# Antibody Fv substitutions against a DUF951 domain-containing protein

The binder covered a patch of strands and adjoining loops on a DUF951 domain-containing protein from Chloroflexota. This surface combined arginines, a histidine and hydrophobic side chains on the strands with cysteines in the loops. All structures and binding changes described here were computational predictions, not experimental observations.

Target sequence: MTQLDIQVDDVVHLRKQHPCGGWQWRVFRIGADIGIVCLTCHRRLMLPRHKFRKAIKTIEHRRSAQPENGDSLLLSESSTSGNP

Starting Fv: VH: QVQLVESGGGVVRPGRSLRLSCAASGFTFSESVMNWVRQAPGKGLEWVAYINAYTSKAYYRDSVKGRFTISRDDSKNTLYLQMNSLRTEDTAVYYCARKALSYIPGLGYVSIMDVWGLGTTVTVSS VL: DIVMTQSPLSLSVTPGEPASISCRSSQSLVNDGIGDLLDWYLQKPGHSPQLLIYLNSNRFSGVPDRFSGSGSGTEYTLKISRVEAEDVGVYYCMQDLQDPYTFGQGTKLEIK

In silico complex, binder last:
């Protein structure tokens, strides 16, 4: 199965650095195109699913302070260095 | 409560320098895009500069590029504007403003300039 | 630079009557799939600016529903359905589609 497993609120690290210097993007919309917002400059971008799939290096599933049930949510969370 | 407080304004002669500070509280400062916006007496709003989140790249209006430097210290929740080679046309109230990602049902994450400080006054005169 | 042109620059309105403020941009503010990157601010006398409308038509938290934004592309309108005394001030449109961010000249709204 080659289905892209992403959810709104996930953080993705893209293969190419954004011109602003950032690497991490938050998914804000999932549809025919994928909406992502750069966590560094806040610019929003819509990508066709096939381009988005090629652009992803890693996916980090985000969780609230009250985690929803699901082992993948607890294990797939990655640390984020907040300093530039 | 989210708060921005500017300081460092004053009266200076042309060619001198001033450093403005903006103390932030009540939100995750490092995640915000931070802006300086100014307003000359009796005039409209004019964007001056912004610095992206996590002390990354900075951007300037052409008229201040090379003279002004925006910076941030995320450990102190403080935004700065170093203003060198001041000119009379730099006379204005300088506002600090945050551009924060807010989750809006139906729209997702939107970056909006939702909180402004009270401003600090810079007067450049001979 | 994207030039933002507001009209009128001054508006005097009888309380309870509607008001309409136009903002025109020198190029399209549409970001495909994202929306129109046009915000409206109010600066009340003696205060710093406050956000009213973001992405053309979305009211910011606490903004009364008598305020509405409309338009697309290069032509935008802020409407106040029934002006109240607290609405006095200067209204600015702003674009953040590209650097530098630019504001309209402002529209001063007064009560007759």
């Amino acid at each position: 199965m080659t289905q892209l497993d992403i959810q709104v609120d996930d953080v993705v690290h893209l293969r190419k650095q954004h011109p602003c210097g950032g690497w991490q993007w938050r998914v804000f919309r999932i549809g025919a195109d994928i909406g992502i917002v750069c966590l560094t400059c806040h610019r929003r971008l819509m990508l066709p699913r096939h381009k988005f799939r090629k652009a992803i290096k890693t996916i980090e599933h985000r969780r609230s302070a009250q985690p929803e049930n699901g082992d993948s949510l607890l294990l797939s969370e990655s640390s984020t260095s907040g300093n530039p | 409560q989210v708060q921005l407080v500017e300081s460092g304004g004053g009266v200076v002669r042309p060619g001198r320098s001033l450093r403005l500070s903006c103390a932030a509280s009540g939100f995750t400062f490092s995640e915000s895009v931070m802006n300086w916006v100014r307003q000359a007496p009796g005039k409209g709003l004019e964007w001056v500069a912004y610095i992206n989140a996590y002390t990354s790249k900075a951007y300037y209006r052409d008229s201040v590029k090379g003279r002004f430097t925006i910076s941030r210290d995320d450990s102190k929740n403080t935004l700065y504007l170093q203003m060198n080679s001041l000119r009379t046309e730099d006379t204005a109230v300088y506002y600090c403003a945050r551009k924060a990602l807010s989750y809006i049902p139906g729209l997702g994450y939107v970056s909006i300039m939702d909180v402004w400080g009270l401003g600090t006054t810079v007067t450049v005169s001979s | 630079d994207i030039v933002m042109t507001q009209s009128p620059l001054s508006l005097s309105v009888t309380p309870g009557e509607p008001a309409s403020i136009s903002c025109r941009s020198s190029q399209s503010l549409v970001n495909d799939g994202i929306g129109d990157l046009l915000d409206w601010y109010l600066q009340k006398p003696g205060h710093s600016p406050q956000l009213l409308i973001y992405l053309n038509s979305n009211r910011f938290s606490g903004v009364p529903d008598r305020f509405s934004g409309s338009g697309s592309g290069t032509e935008y309108t802020l409407k106040i359905s029934r002006v109240e005394a607290e609405d006095v001030g200067v209204y600015y449109c702003m674009q953040d589609l590209q650097d530098p961010y630019t504001f309209g000249q402002g529209t001063k709204l007064e009560i007759k």

HC and LC denote the binder's heavy and light chains, numbered sequentially rather than by an antibody scheme. Each mutant was built on and compared with the working design, the best one so far.

## LC p.Leu55Ile

LC Leu55, in CDR-L2, only grazed target Arg44. With p.Leu55Ile in place, the binder was predicted to bind about as well, and the substitution was not kept.

Isoleucine made no stable contact, and LC Ile34 lost its packing against target Met46. This peripheral position seemed to tolerate either isomer.

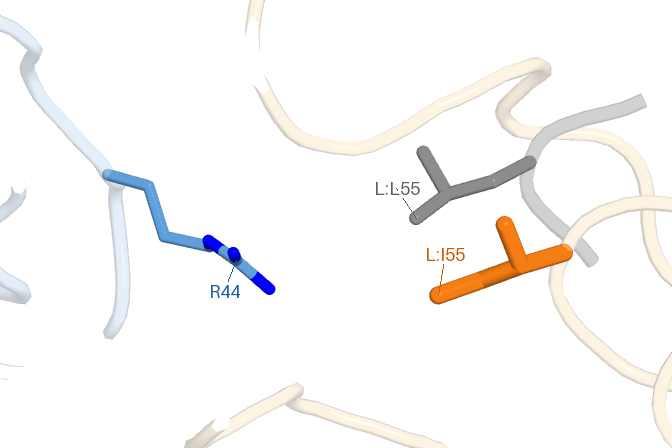
LC p.Leu55Ile beside target Arg44, with the old side chain gray, the new one orange and the target blue. The close-ups each come from a single predicted structure, whose polar contacts are dashed; a bond that most other predictions lack is treated as absent in the text.

## HC p.Lys99Leu

HC Lys99, in CDR-H3, hydrogen-bonded through its backbone to target His42. For a binder carrying p.Lys99Leu, affinity was expected to fall sharply, so lysine stayed.

The mutant could not be placed reliably on the target. Leucine has the same backbone groups, so the original contact did not explain the loss.

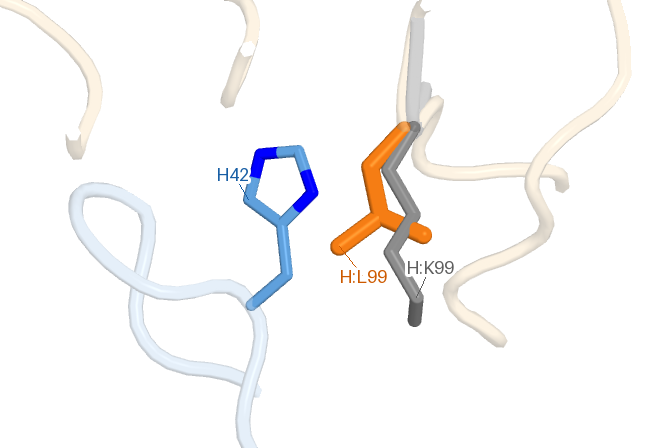
HC p.Lys99Leu, overlaid on the earlier pose, near target His42.

## HC p.Lys57Asp

HC Lys57, in CDR-H2, hydrogen-bonded to the backbone of target Pro19 and rested against target Cys20. In the p.Lys57Asp mutant, the modelled interaction was weakened, and lysine was retained.

Aspartate kept the packing but lost the hydrogen bond. A short carboxylate cannot donate to a backbone carbonyl as lysine can, which probably accounted for the drop.

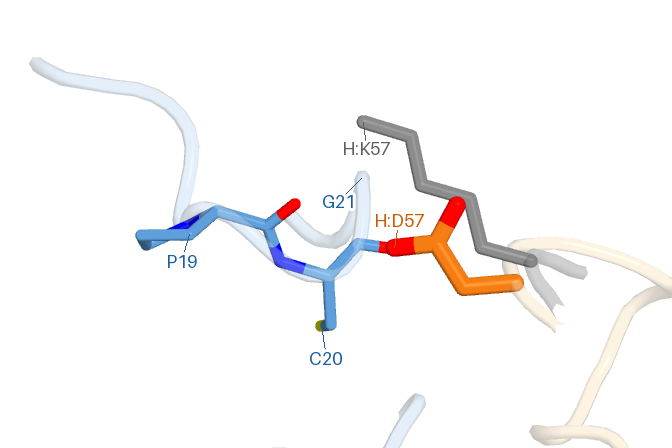
HC p.Lys57Asp with target Pro19, Cys20 and Gly21.

## HC p.Leu101Ile

HC Leu101, in CDR-H3, lay against target Val37 and His42. With p.Leu101Ile in place, predicted binding was about the same, and the working design stood.

Isoleucine touched the same residues, suggesting that either aliphatic shape fitted. Elsewhere, HC Thr55 gained contact with target Thr40, while HC Lys99 lost its backbone bond to target His42.

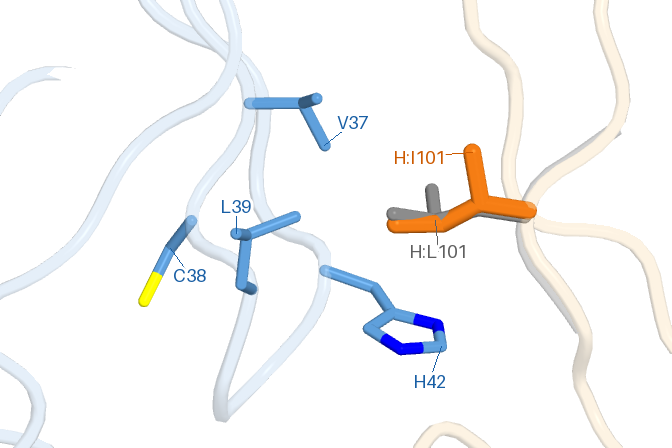
HC p.Leu101Ile near target Val37 and His42, with the old binder overlaid on the new pose.

## HC p.Tyr54Gly

HC Tyr54, in CDR-H2, brushed target Leu39 and Thr40. When the binder carried p.Tyr54Gly, its computed affinity held roughly steady, and the substitution was not adopted.

Glycine had no lasting contact, and backbone bonds from HC Lys99 to target His42 and LC Gly33 to target Arg29 disappeared. The aromatic ring apparently contributed little.

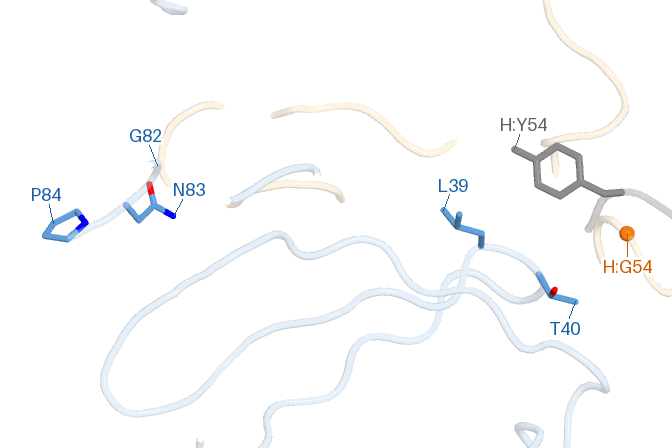
HC p.Tyr54Gly with target Leu39, Thr40 and Gly82 to Pro84.

## LC p.Gly33Pro

LC Gly33, in CDR-L1, made a backbone hydrogen bond to target Arg29. In the p.Gly33Pro mutant, the predicted interaction was preserved at about the same strength, and glycine stayed.

The pose shifted, and proline gave up that bond and met target Met46, which LC Ile34 no longer touched. The gains and losses may have cancelled.

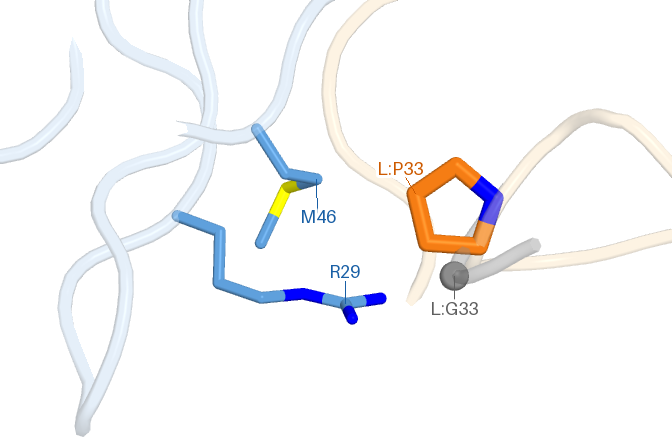
LC p.Gly33Pro near target Arg29 and Met46, with the old binder overlaid on the new pose.

## HC p.Asn52Asp

HC Asn52, in CDR-H2, sat against target Thr40 and Cys41. With p.Asn52Asp in place, the binder was predicted to bind far worse, and the mutant was dropped.

No dependable pose emerged. Aspartate is close to asparagine in shape, so burying a charge or losing the amide's hydrogen-bond donor was a plausible cause.

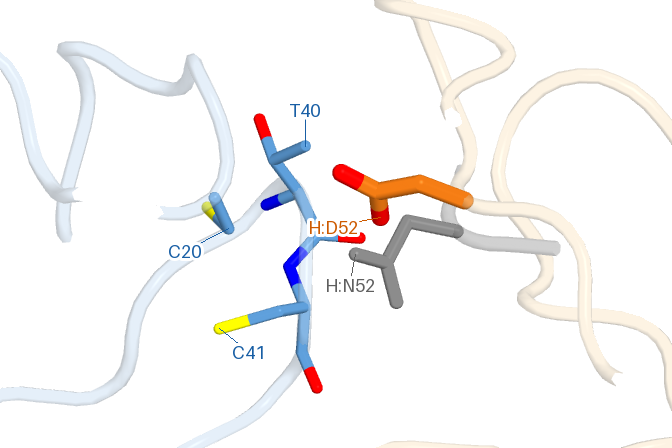
HC p.Asn52Asp, overlaid on the earlier pose, near target Cys20, Thr40 and Cys41.

## LC p.Ile34Leu

LC Ile34, in CDR-L1, packed against target Arg44 and Met46. For a binder carrying p.Ile34Leu, affinity was expected to rise, and this mutant became the working design.

Leucine kept those contacts, reached target Phe28 and Leu45, and bonded through its backbone to target Arg44. Branching farther from the backbone probably suited this largely hydrophobic patch. The gain came despite losing the HC Lys99 and LC Gly33 backbone bonds and the salt bridge between LC Asp99 and target Arg43.

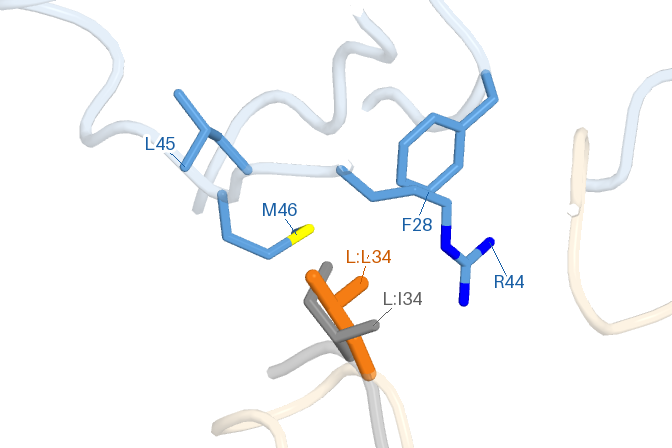
LC p.Ile34Leu with target Phe28, Arg44, Leu45 and Met46.

## HC p.Asn52Ile

HC Asn52 still lay against target Thr40 and Cys41. In the p.Asn52Ile mutant, the modelled interaction was weakened, so asparagine remained.

Isoleucine kept that packing and added target Cys20. The LC Asp99 salt bridge returned, but LC Leu34 lost its backbone bond to target Arg44. Together with the aspartate result, this suggested a preference for a compact, neutral, polar side chain.

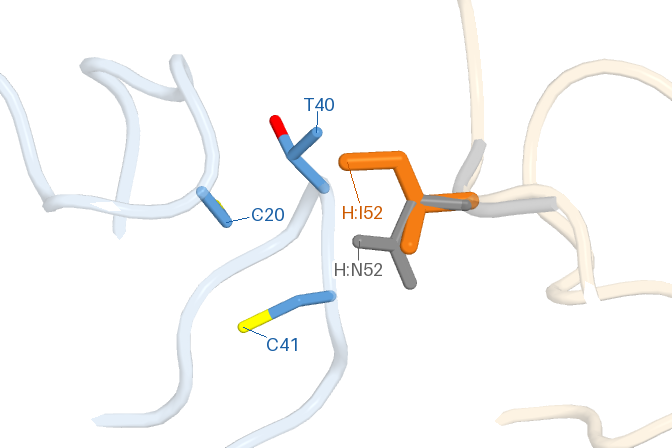
HC p.Asn52Ile with target Cys20, Thr40 and Cys41.

## HC p.Ser111Tyr

HC Ser111, in CDR-H3, touched and hydrogen-bonded to target His42. With p.Ser111Tyr in place, predicted binding was far worse, and serine was kept.

The complex could not be modelled with confidence. Tyrosine also carries a hydroxyl, but its ring probably could not fit where serine met the histidine.

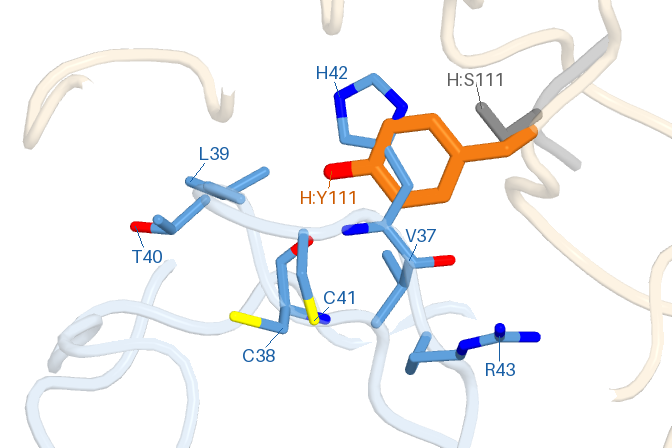
HC p.Ser111Tyr, overlaid on the earlier pose, near target Val37 to Arg43.

## LC p.Asp96Tyr

LC Asp96, in CDR-L3, hydrogen-bonded through its backbone to target Arg43. When the binder carried p.Asp96Tyr, its computed affinity fell steeply, and the mutant was discarded.

Its placement was too uncertain to assign contacts. The ring may have distorted the loop, or the lost negative charge may have mattered near this arginine-rich strand.

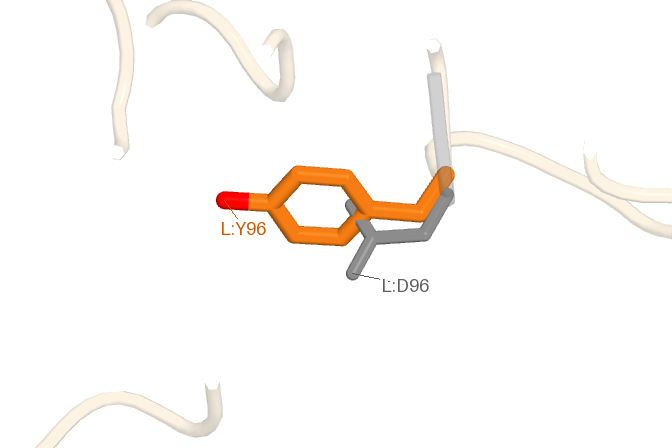
LC p.Asp96Tyr, overlaid on the earlier pose, with no target residue close enough to draw.

## HC p.Ser32Ile and HC p.Tyr109Leu

HC Ser32, in CDR-H1, scarcely reached target His42. HC Tyr109, in CDR-H3, hydrogen-bonded to target Asp9, lay against target Arg26 and Phe28, and bonded through its backbone to target Arg44. In the mutant combining p.Ser32Ile and p.Tyr109Leu, the predicted interaction was greatly weakened, and neither was kept.

HC Ile32 remained marginal. HC Leu109 lost the target Asp9 bond, kept the other contacts and added target Val37. HC Lys99 regained its backbone bond, while LC Leu34 left target Leu45. Crowding within CDR-H1 or a poor leucine fit was possible, but neither substitution was tested alone.

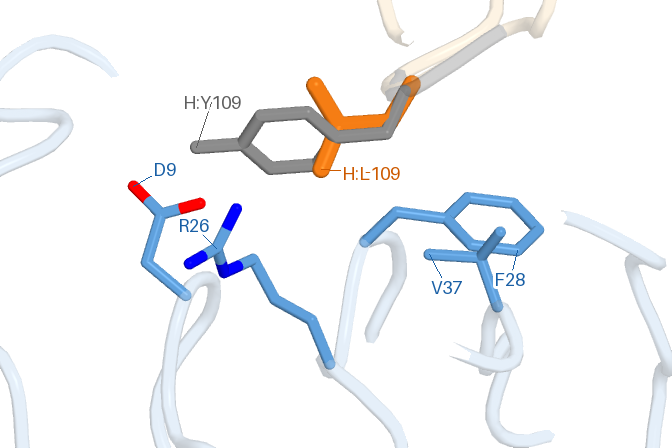
HC p.Tyr109Leu with target Asp9, Arg26, Phe28 and Val37.

## LC p.Asn31Gln

LC Asn31, in CDR-L1, made only glancing contact with target Arg44. With p.Asn31Gln in place, the binder was predicted to bind better, and the substitution joined LC Leu34 in the working design.

Glutamine hydrogen-bonded to the backbone of target Arg44. Its extra methylene probably brought the amide within reach of the strand.

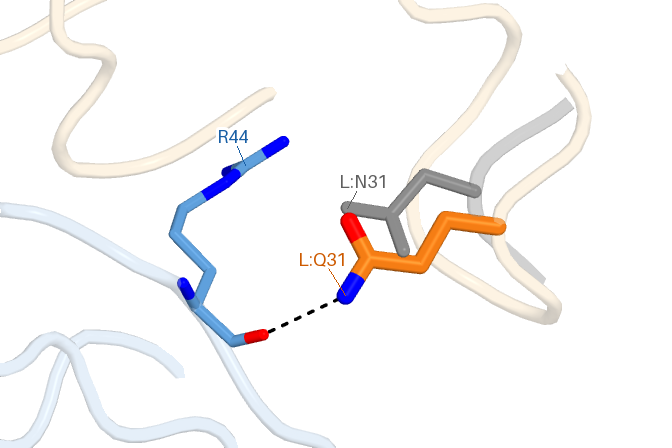
LC p.Asn31Gln with target Arg44.

## HC p.Leu107Glu and HC p.Tyr109Ile

In CDR-H3, HC Leu107 and Tyr109 both bonded through their backbones to target Arg44. The tyrosine also hydrogen-bonded to target Asp9 and contacted target Asp9, Arg26, Phe28 and Val37. For a binder carrying p.Leu107Glu and p.Tyr109Ile, affinity was expected to rise, and both entered the working design.

The backbone bonds persisted. HC Ile109 lost target Asp9 but kept the remaining packing, and HC Leu101 left target Val37. Glutamate may have complemented the nearby arginines, although it formed no salt bridge. The contacts did not explain the gain, and neither substitution could be credited alone.

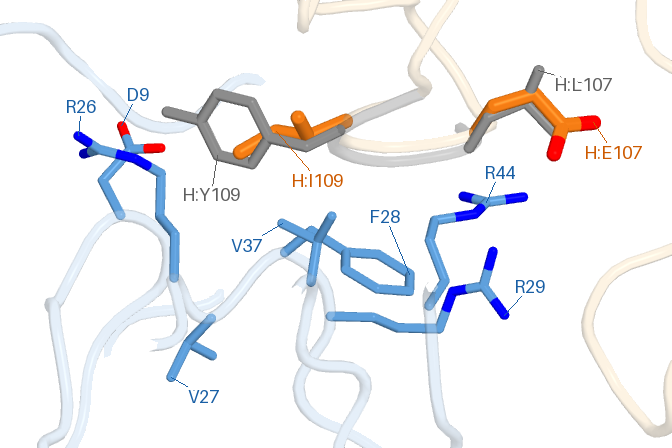
HC p.Leu107Glu and p.Tyr109Ile near target Asp9, Arg26, Phe28, Val37 and Arg44, with the old binder overlaid on the new pose.

## HC p.Leu101Pro and HC p.Val110Tyr

In CDR-H3, HC Leu101 rested against target His42, and HC Val110 skimmed target Arg44. In the mutant combining p.Leu101Pro and p.Val110Tyr, the modelled interaction was much weaker, and both were set aside.

No reliable binding arrangement was found. Proline's restricted backbone, tyrosine's bulk or both may have disturbed the loop.

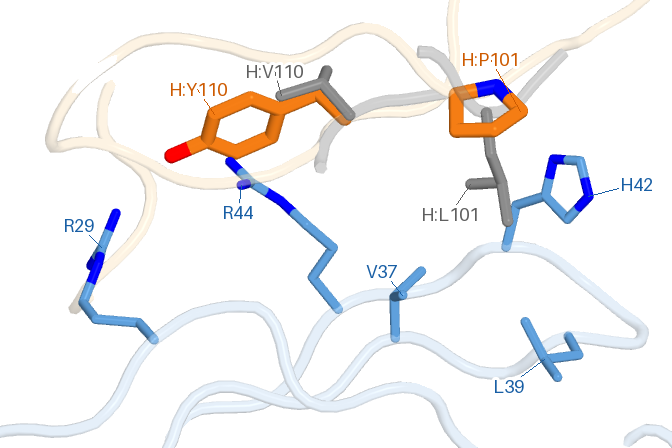
HC p.Leu101Pro and p.Val110Tyr, overlaid on the earlier pose, near target Val37, His42 and Arg44.

## HC p.Ser111Tyr in the updated working design

HC Ser111 still touched and hydrogen-bonded to target His42, now with HC Glu107 and Ile109 in the same loop. With p.Ser111Tyr in place, predicted binding was again far worse, and serine stayed.

The pose was once more uncertain, suggesting that the intervening substitutions had made no room for a ring.

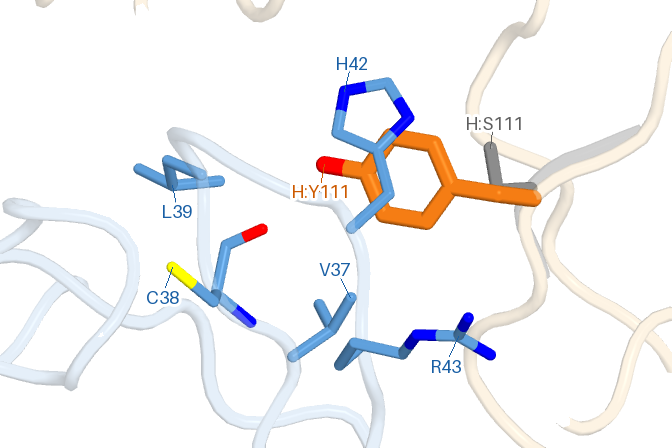
HC p.Ser111Tyr, overlaid on the earlier pose, near target Val37, Leu39, His42 and Arg43.

## The resulting design and the target's preferences

The best design carried LC p.Asn31Gln, LC p.Ile34Leu, HC p.Leu107Glu and HC p.Tyr109Ile. It was predicted to bind far better than the starting Fv, with a confidently modelled interface.

Final Fv: VH: QVQLVESGGGVVRPGRSLRLSCAASGFTFSESVMNWVRQAPGKGLEWVAYINAYTSKAYYRDSVKGRFTISRDDSKNTLYLQMNSLRTEDTAVYYCARKALSYIPGEGIVSIMDVWGLGTTVTVSS VL: DIVMTQSPLSLSVTPGEPASISCRSSQSLVQDGLGDLLDWYLQKPGHSPQLLIYLNSNRFSGVPDRFSGSGSGTEYTLKISRVEAEDVGVYYCMQDLQDPYTFGQGTKLEIK

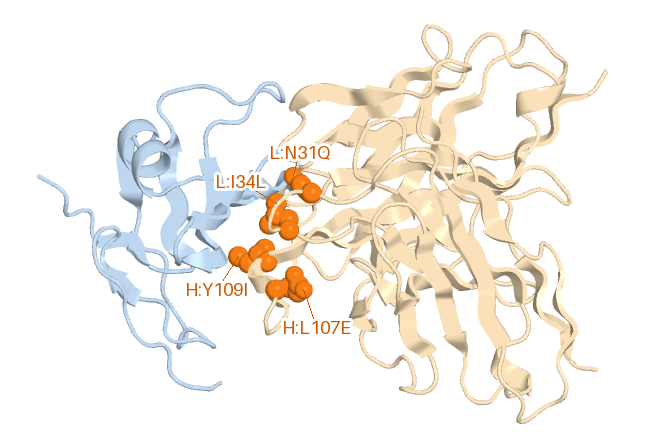
The whole final complex, with the target pale blue, the binder pale orange and side chains that differ from the start as orange spheres.

On the target's strands, the predictions favored leucine at LC 34 against target Phe28 and Arg44 to Met46, and glutamine at LC 31 reaching the backbone of target Arg44. Glutamate at HC 107 and isoleucine at HC 109 were favored as a pair, with both backbones bonding to target Arg44 and the isoleucine covering target Arg26, Phe28 and Val37. Target Arg43 was held by the LC Asp96 and Leu97 backbones and by the LC Asp99 salt bridge, present again in the final model.

Around the target's cysteine loops, the predictions favored a neutral amide at HC 52 and a long hydrogen-bond donor at HC 57. Target His42 was suited by an aliphatic residue at HC 101 and a small hydroxyl side chain at HC 111. HC Tyr103 and Pro105 also met target Glu68 in the final model, but their contribution was untested.

The substitutions tried at HC 54, LC 33 and LC 55 made little predicted difference. The predictions argued against tyrosine at HC 111 or LC 96, aspartate or isoleucine at HC 52, aspartate at HC 57 and leucine at HC 99, and against pairing HC Ile32 with Leu109 or HC Pro101 with Tyr110.